**Self-study: an antibody against a plant helical-domain protein**

The target is a bifunctional inhibitor/plant lipid transfer protein/seed storage helical domain-containing protein from flowering plants. The site poses a chemical problem: positively charged side chains stand close beside greasy ones, so a binder has to answer charge and bury hydrophobic surface within the same small area. The structures are modelled, and the outcomes come from computed predictions of the interface, not from measured affinities. The binder is an antibody Fv with a heavy chain (HC) and a light chain (LC), each numbered sequentially from its first residue.

Target sequence: MGRKRRSSGTAGMQLLVLWLVMRGAWDVAALTPGQCKEERNRIEEACRSSFLAKQNVSPACCQRVRVTHFVECICPISPKLASLIRAYGVKRLVGEIRRCGGTIPRNYKCGSITTPP

Starting binder, the first reference: VH: QVQLVESGGGVVQPGRSLRLSCAASGFTFSDYLMHWVRQAPGKGLEWVALIRFNGNDKYYSDSVKGRFTISRDNSKNTLYLQLKSLRPDDTAVYYCVGEDVFTSPSGMFHWGQGTLVTVSS VL: DIQMTQSPSSLSASIGDRVTITCRASRHIHEGLNWYQHKPGRAPKLLIYEADKLRAGVPSRFSGSGSGTDFTFTISSLQPEDFATYYCQQLIELPLAFGGGTKVDIK

Folding the sequences together gives this model.
């Protein structure tokens, strides 16, 4: 059966679902490079003020974190995430993402960075 | 307007030490990641070191690790680089570089004019 | 470490020429690349950030393109003040690596 659909296919749907789960993109078809760039821009905008104020992550930042495809769109590391890792370290940033309910695999290798357990 | 002014460069013999300073003005110094970048004569730009906001976390290129120490004094808006066990291939213009993490979509870098270190016998 | 391979290392051009410089990253860096202009005795000047975004106050004859591993910097019509050395820089991982530079000389 076909792999793209508004409705369920047979084998094509199972492979698409597995592929989306492996990419951490459940309920969403694979993101294009442009869609990933938009996600990077949106999370930067929503979270910028929290880091500027050196305060806990704002509710708006947390909301964006929960819908962001970190494995697919942020790894390899985005330019803005790289600057934040330089500023705060990977442990603190991943900790904030997980506290917000965002999805980041444990012990995941993303370039030279390994996410904490 | 952001200003970064390096000083302390000069001519020194191999094996000697030198301390570079960078005076910062026109921005909140403690909000900036600070770097040193150097350029040897006839060569490209080479990243040397990074120090985080509070001065406690420091990172170095392999070429200088163990010989150079980056530090900062936020009360004096000053960045430092202590160069020890200098070699002729440490001869370079050394640039003070501030990284603006918060007000830019990507790390915006502000550069000083550089200070020349010459290591020769 | 991420290596940045920049080419050419030098070129000669006349005023009004279109100049193209390339950088290749040894690993995928999304759009995490800056382009600088550097003249002797002066600080490097950031022209392009995030691969294709022009810094405010930089003339529109400068442009950048690319994502991932292959990046291009273009001067559409070379002006007398554009004779300089140009560098790309990756911002993704320490050590922050620069390309080897491209010296643009008057023909």
């Amino acid at each position: 059966m076909g792999r793209k659909r508004r409705s369920s296919g047979t084998a094509g749907m199972q492979l698409l679902v597995l592929w989306l789960v492996m990419r951490g993109a459940w309920d969403v078809a694979a993101l294009t490079p442009g869609q990933c760039k938009e996600e990077r821009n949106r999370i930067e905008e929503a979270c910028r003020s929290s880091f500027l104020a050196k305060q806990n992550v704002s509710p708006a930042c947390c909301q964006r974190v929960r819908v962001t495809h970190f494995v697919e769109c942020i790894c390899p590391i985005s330019p803005k995430l790289a600057s934040l890792i330089r500023a705060y370290g990977v442990k603190r940033l991943v900790g904030e993402i997980r506290r917000c309910g965002g999805t980041i695999p444990r012990n995941y290798k993303c370039g030279s960075i390994t996410t904490p357990p | 307007q952001v200003q970064l002014v390096e000083s302390g460069g000069g001519v020194v013999q191999p094996g000697r030490s030198l301390r570079l300073s960078c005076a910062a003005s026109g921005f909140t110094f403690s909000d900036y990641l600070m770097h040193w970048v150097r350029q040897a004569p006839g060569k490209g730009l080479e990243w040397v070191a990074l120090i985080r906001f509070n001065g406690n976390d420091k990172y170095y290129s392999d070429s200088v690790k163990g010989r150079f120490t980056i530090s900062r004094d936020n009360s004096k808006n000053t960045l430092y680089l202590q160069l020890k066990s200098l070699r002729p291939d440490d001869t370079a213009v050394y640039y003070c570089v501030g990284e603006d993490v918060f007000t830019s979509p990507s790390g915006m870098f502000h550069w000083g004019q550089g200070t020349l270190v010459t290591v020769s016998s | 470490d991420i290596q940045m391979t920049q080419s050419p290392s030098s070129l000669s051009a006349s005023i009004g020429d279109r100049v193209t410089i390339t950088c290749r990253a040894s690993r995928h860096i999304h759009e995490g690349l800056n382009w600088y202009q550097h003249k002797p005795g002066r600080a490097p000047k950031l022209l392009i950030y995030e691969a294709d975004k022009l810094r405010a106050g930089v003339p529109s004859r400068f442009s950048g393109s690319g994502s991932g591993t292959d990046f291009t910097f273009t001067i559409s019509s070379l002006q007398p003040e554009d004779f300089a050395t140009y560098y790309c820089q990756q911002l993704i991982e320490l050590p922050l690596a620069f390309g080897g530079g491209t010296k643009v000389d008057i023909k």

On the target, the charges are Arg40, Arg48, Lys54, Lys80 and Arg86, and the greasy surface includes Phe51, Leu52, Pro76, Ile77 and Pro79. In the starting model, HC lies over Arg86, Ala87 and Tyr88, while LC covers Arg40 and the Pro76 to Pro79 stretch. Each mutant below is compared with the reference, meaning the best design so far.

1. How does HC p.Arg52Tyr change affinity for the target? It probably lowers it, and the reference stays as it is. Arg52 sits in CDR-H2, where its side chain hydrogen-bonds to the backbone of target Ile85 and Arg86 and lies against Ala87. The model finds no dependable placement for the Tyr52 mutant, so its new contacts can't be read. A likely reason is that tyrosine, with a single hydroxyl and no charge, is a poor stand-in for arginine's several hydrogen-bonding groups.

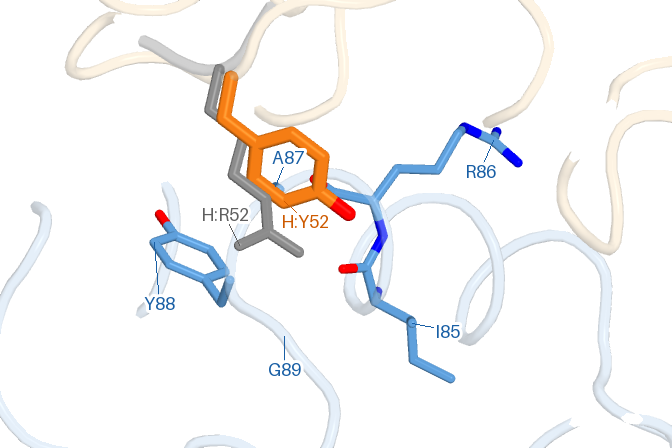
HC p.Arg52Tyr laid onto the earlier design's pose, with the old side chain gray, the new one orange, and target residues Ile85, Arg86, Ala87, Tyr88 and Gly89 blue. These views use one predicted model apiece and draw its polar contacts as dashes; the discussion ignores those that don't recur across predictions.

2. How should the mutant with HC p.Phe102Trp and LC p.Ile92Gly be ranked against the reference in binding the target? Far below it, by prediction, so neither swap is kept. Phe102, in CDR-H3, nestles against target Phe51, Leu52 and Tyr88; Ile92, in CDR-L3, covers Ile77, Ser78 and Pro79. The mutant's pose is too uncertain to show what replaces these contacts. Glycine has no side chain to cover a greasy surface, which may account for part of the loss, but the pair doesn't reveal how much belongs to the bulkier tryptophan.

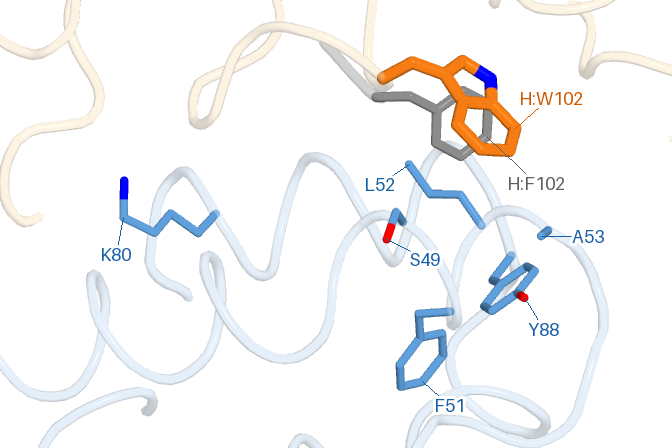
HC p.Phe102Trp, with target residues Ser49, Phe51, Leu52, Ala53, Lys80 and Tyr88.

3. Assuming the mutant with HC p.Leu33Arg and LC p.Gly32Gln were built, would it beat the reference at binding the target? Probably not; it is expected to fall far short, and the reference is unchanged. Leu33, in CDR-H1, rests on target Arg86 and Ala87, while Gly32, in CDR-L1, makes only marginal contact with Pro79. No reliable arrangement of the mutant emerges. One plausible cause is that Arg33 would bring a positive charge toward Arg86, which is positive too, though the glutamine swap can't be cleared of blame.

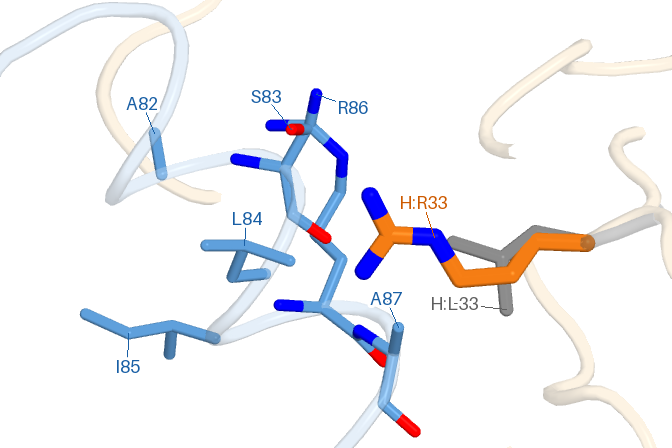
HC p.Leu33Arg laid onto the earlier design's pose, with target residues Ala82, Ser83, Leu84, Ile85, Arg86 and Ala87.

4. Is the pair LC p.His30Tyr and LC p.Leu91Val harmful or helpful? Neither, apparently: the mutant is predicted to be about level, and the reference stays. His30, in CDR-L1, touches target Arg40 and Pro76, and its side chain hydrogen-bonds to Arg40 and to the backbone of Pro76. Tyr30 gives up those hydrogen bonds and lies on Pro76 and Ile77 instead. In CDR-L3, Val91 keeps the backbone hydrogen bond to Arg86 that Leu91 makes, and adds contact with Pro79. Polar contacts lost and greasy ones gained may roughly cancel.

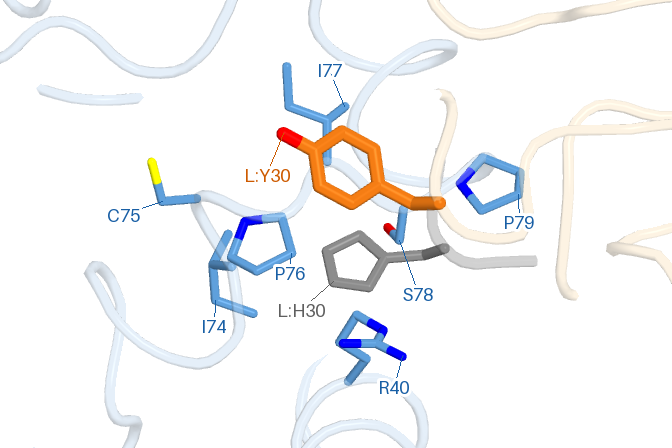
LC p.His30Tyr, with target residues Arg40, Ile74, Cys75, Pro76, Ile77, Ser78 and Pro79.

5. Claim: the mutant with HC p.Arg52Trp and LC p.Glu93Thr binds the target about as well as the reference. True or false? False; the mutant is predicted to bind far worse, and it is set aside. Arg52 has the same role as before, hydrogen-bonding to the backbone of target Ile85 and Arg86. Glu93, in CDR-L3, uses its side chain to hydrogen-bond to Ser112, including that residue's backbone. The model can't place the mutant convincingly. Tryptophan is large and uncharged, so it probably can't replace arginine's polar contacts, but the threonine swap may share the blame.

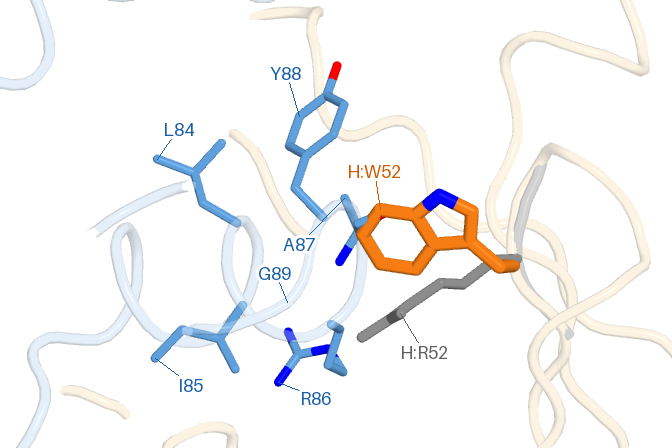
HC p.Arg52Trp laid onto the earlier design's pose, with target residues Leu84, Ile85, Arg86, Ala87, Tyr88 and Gly89.

6. Tell me plainly whether LC p.Glu31Trp together with LC p.Leu94Phe helps or harms the binder's binding. It helps, by prediction, and both swaps pass into the reference. Glu31, in CDR-L1, forms a salt bridge with target Arg40 and touches Pro79. Trp31 loses the salt bridge but spreads over Arg40, Ser78 and Pro79. Residue 94, in CDR-L3, has no lasting contact with the target after the swap. The broad aromatic surface of Trp31 plausibly outweighs the lost charge pair, although the two swaps are not tested apart.

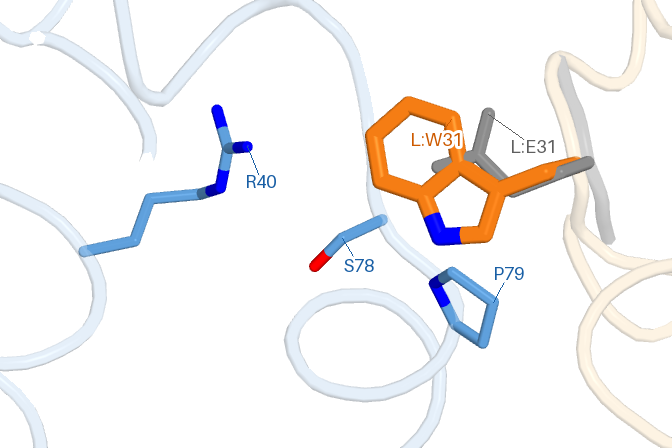
LC p.Glu31Trp, with the old binder laid onto the new pose and target residues Arg40, Ser78 and Pro79.

7. How does the pair HC p.Glu99Tyr and LC p.Glu50Asp change affinity for the target? It probably lowers it, by a large margin, so the reference stands. Glu99, in CDR-H3, forms a salt bridge with target Arg86 and a hydrogen bond with Ser83. Glu50, in CDR-L2, only grazes Pro79 in this reference. The mutant's contacts can't be resolved. Tyrosine has no negative charge to offer Arg86, which probably matters, though the aspartate swap comes along with it.

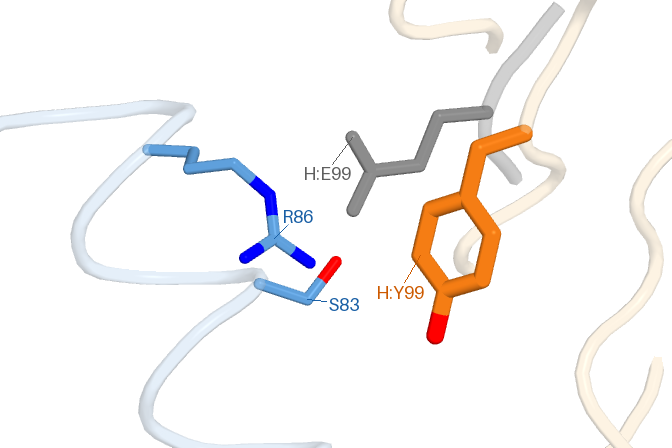
HC p.Glu99Tyr laid onto the earlier design's pose, with target residues Ser83 and Arg86.

8. How should the mutant with HC p.Ser104Trp and LC p.Glu93Asp be ranked against the reference? About level with it, by prediction, and neither swap is adopted. Ser104, in CDR-H3, has only a glancing contact with target Lys80, whereas Trp104 lies on Pro79. Meanwhile Asp93 loses the hydrogen bond that Glu93 makes to Ser112 and is left at the edge of Ser112 and Ile113. Aspartate's shorter side chain may explain that loss, and the tryptophan's new contact may offset it.

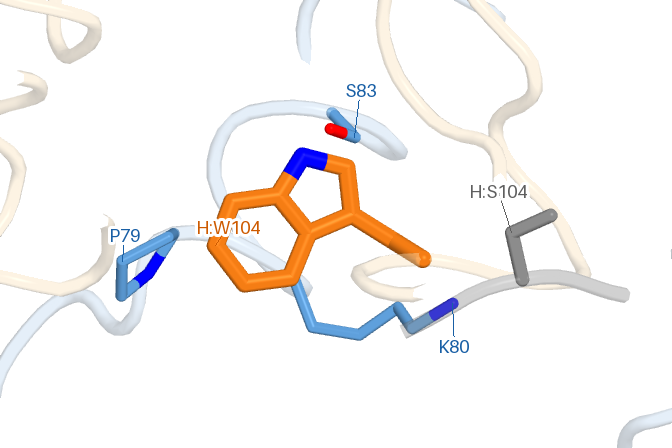
HC p.Ser104Trp, with target residues Pro79, Lys80 and Ser83.

9. Assuming the mutant with HC p.Arg52Lys and LC p.Leu91Ile were built, would it beat the reference at binding the target? Probably not; it is predicted to fall short, and the reference is kept. Lys52 still hydrogen-bonds to the backbone of target Arg86 and touches Ala87, but it loses the bond to the backbone of Ile85 and the contact with Tyr88. Ile91 keeps its backbone hydrogen bond to Arg86 and gains Pro79. Lysine preserves the charge but has fewer hydrogen-bonding groups than arginine, which is a reasonable explanation for the drop.

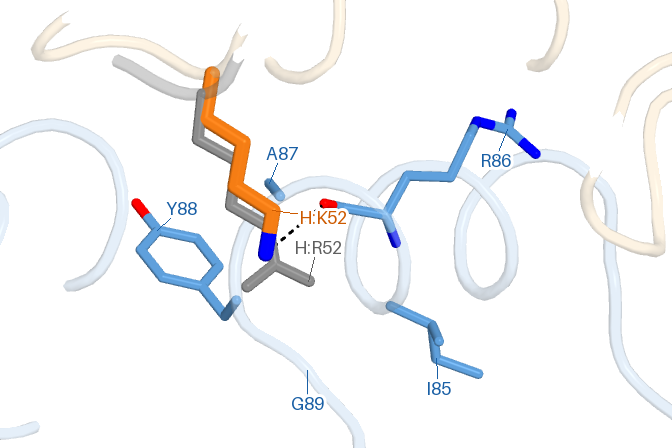
HC p.Arg52Lys, with target residues Ile85, Arg86, Ala87, Tyr88 and Gly89.

10. Is the pair HC p.Met108Ile and LC p.Trp31Asp harmful or helpful? Harmful, apparently, and by a wide margin in the prediction; the reference keeps Trp31. Residue 108, in CDR-H3, has no steady target contact before or after. Trp31 covers target Arg40, Ser78 and Pro79, while Asp31 just brushes Pro79. On the other chain, HC Asp31 also loses its salt bridge with Lys54. Giving up a large aromatic surface for a small acid that reaches no charged partner is the likeliest cause.

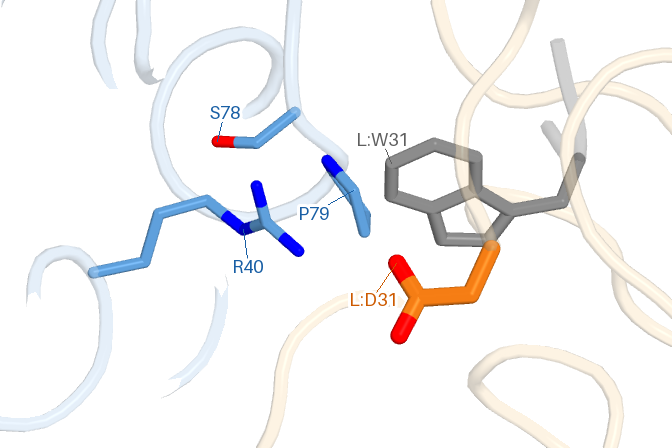
LC p.Trp31Asp, with target residues Arg40, Ser78 and Pro79.

11. Claim: the mutant with LC p.Glu50Arg and the reference bind the target about equally. True or false? False; the mutant is predicted to bind worse, and the swap is dropped. Glu50 scarcely reaches target Pro79, whereas Arg50 rests on it more firmly. Elsewhere, HC Val101 loses its contact with Leu84. A gain in contact thus comes with a poorer prediction. The probable reason is charge: the swap replaces a negative side chain with a positive one on a target surface already rich in positive charge.

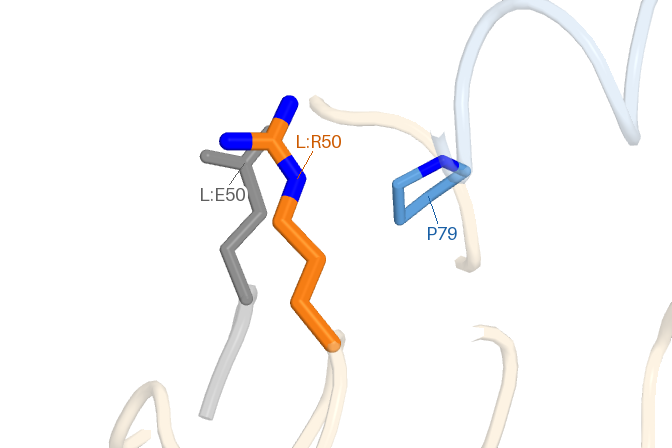
LC p.Glu50Arg, with target residue Pro79.

12. Tell me plainly whether HC p.Glu99Gly with HC p.Ser106Thr helps or harms the binder's binding. It harms it, and the predicted loss is large, so the reference is untouched. Glu99 pairs with target Arg86 and hydrogen-bonds to Ser83; Ser106, also in CDR-H3, sits against Pro79 and Lys80. The mutant has no trustworthy pose to compare. Glycine has no side chain with which to answer Arg86, a probable cause, but the threonine's share remains unknown.

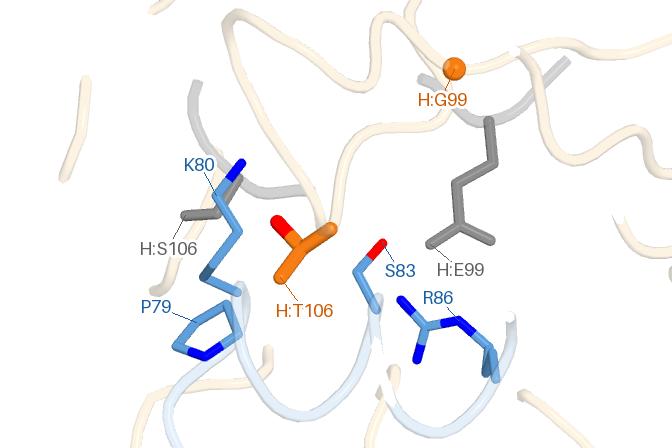
HC p.Ser106Thr and HC p.Glu99Gly laid onto the earlier design's pose, with target residues Pro79, Lys80, Ser83 and Arg86.

13. How does the pair HC p.Ser104Pro and LC p.Leu91Val change affinity for the target? It probably raises it, and both swaps join the reference. Pro104 lies against target Arg48, where Ser104 had merely skimmed Lys80. Val91 holds the backbone hydrogen bond to Arg86 and adds contact with Pro79. There are costs: HC Val101 loses a backbone hydrogen bond to Lys80, and HC Ser106 leaves Pro79 and Lys80. The new nonpolar contacts may outweigh them, but the credit can't be divided between the swaps.

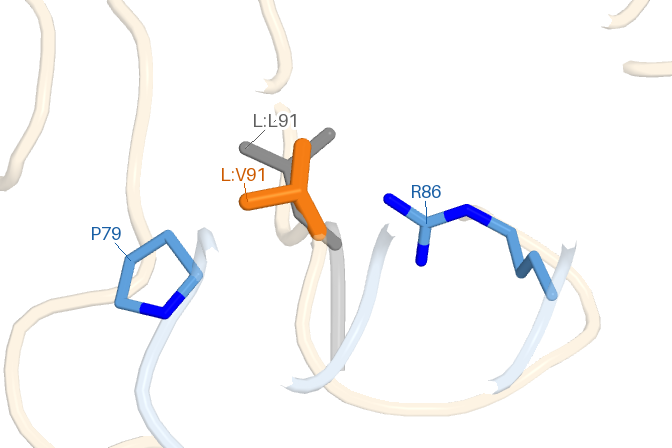
LC p.Leu91Val, with target residues Pro79 and Arg86.

14. How should the LC p.His30Thr mutant be ranked against the reference in binding the target? Above it, by prediction, and Thr30 is carried forward. In this reference His30 only touches target Pro76. Thr30 keeps that contact, and its side chain adds a hydrogen bond to the backbone of Ile77. LC Glu50 now forms a salt bridge with Lys80, although LC Lys53 comes near the same lysine with a like charge. As the only swap made, it earns the gain, probably through the added polar contacts.

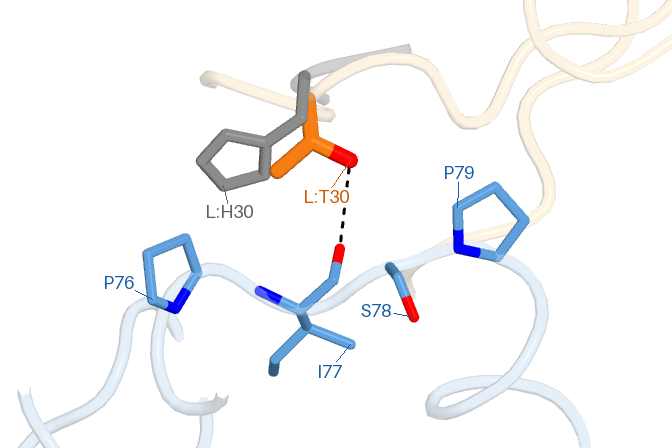
LC p.His30Thr, with target residues Pro76, Ile77, Ser78 and Pro79.

15. Assuming the mutant with HC p.Asp57Glu and HC p.Met108Phe were built, would it beat the reference at binding the target? Probably not; they're predicted to be about even, and the reference stays. Neither residue 57, in CDR-H2, nor residue 108, in CDR-H3, holds a steady target contact before or after. The model does lose the salt bridge between LC Glu50 and target Lys80, along with LC Ile92's contact with Ser78. Why that brings no visible penalty isn't clear from the contacts.

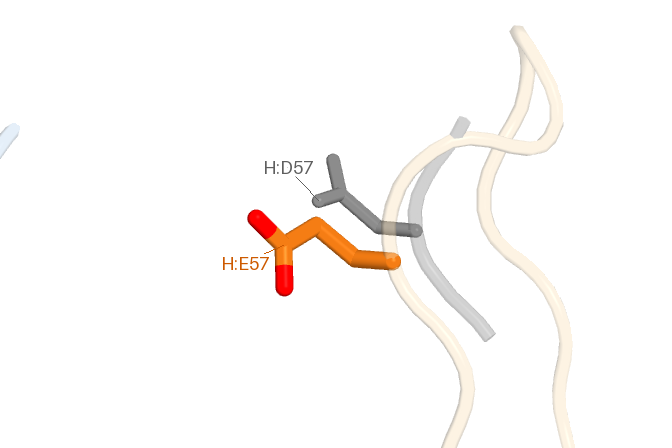
HC p.Asp57Glu, with no target residue close enough to be drawn.

16. Is HC p.Asp57Glu on its own harmful or helpful? Neither, apparently; the mutant is predicted to be about level, and the reference keeps Asp57. The side chain stays away from the target and keeps its negative charge, which fits a neutral result. The one recorded change is elsewhere: HC Ser30 loses its backbone hydrogen bond to target Lys54.

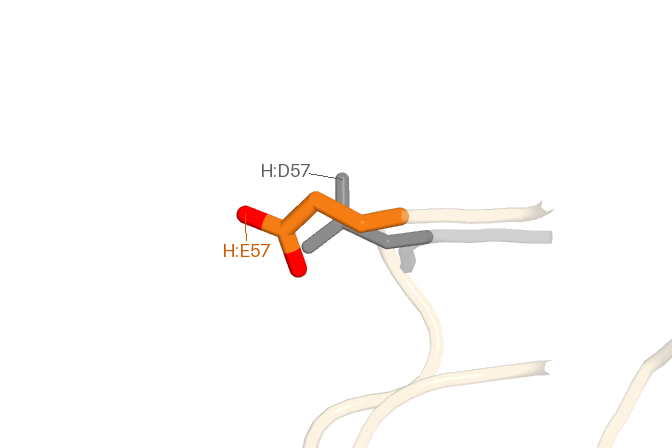
HC p.Asp57Glu, with no target residue close enough to be drawn.

The overall best is therefore the reference that gained LC Thr30. It also carries LC Trp31, Val91 and Phe94 and HC Pro104, and it is predicted to bind far better than the starting design.

Final binder: VH: QVQLVESGGGVVQPGRSLRLSCAASGFTFSDYLMHWVRQAPGKGLEWVALIRFNGNDKYYSDSVKGRFTISRDNSKNTLYLQLKSLRPDDTAVYYCVGEDVFTPPSGMFHWGQGTLVTVSS VL: DIQMTQSPSSLSASIGDRVTITCRASRHITWGLNWYQHKPGRAPKLLIYEADKLRAGVPSRFSGSGSGTDFTFTISSLQPEDFATYYCQQVIEFPLAFGGGTKVDIK

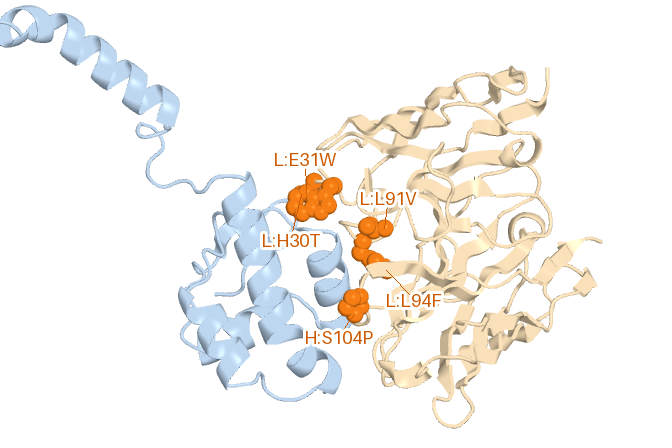
The whole final complex, with the target pale blue, the binder pale orange, and the side chains that differ from the start shown as orange spheres.

What does this target want from a binder? On HC, the predictions favor arginine at 52, hydrogen-bonding to the backbone around target Arg86. Tyrosine alone does worse there, and tryptophan and lysine do worse in pairs. They favor an acid at 99 to meet Arg86, since both mutants lacking it fall far behind, though each carries a second swap. Leu33 and Phe102 supply greasy contact, and the paired tests give no reason to replace them. Asp31 answers Lys54 in the final model.

On LC, the predictions favor a broad aromatic at 31 over Arg40 and Pro79, with aspartate a poor substitute. At 30 they favor a small side chain that can hydrogen-bond, at 50 a negative charge near Lys80, and at 92 a greasy residue over Ile77 to Pro79. Glu93 reaches Ser112, though its importance is less certain. Val91 and HC Pro104 arrive together in an improved design, so their separate worth is open.

The things to avoid are added positive charge facing this basic surface, and the loss of side chains that already answer a charge or cover a greasy patch. HC Asp57 lies outside the contacts, and changing it is predicted to gain little.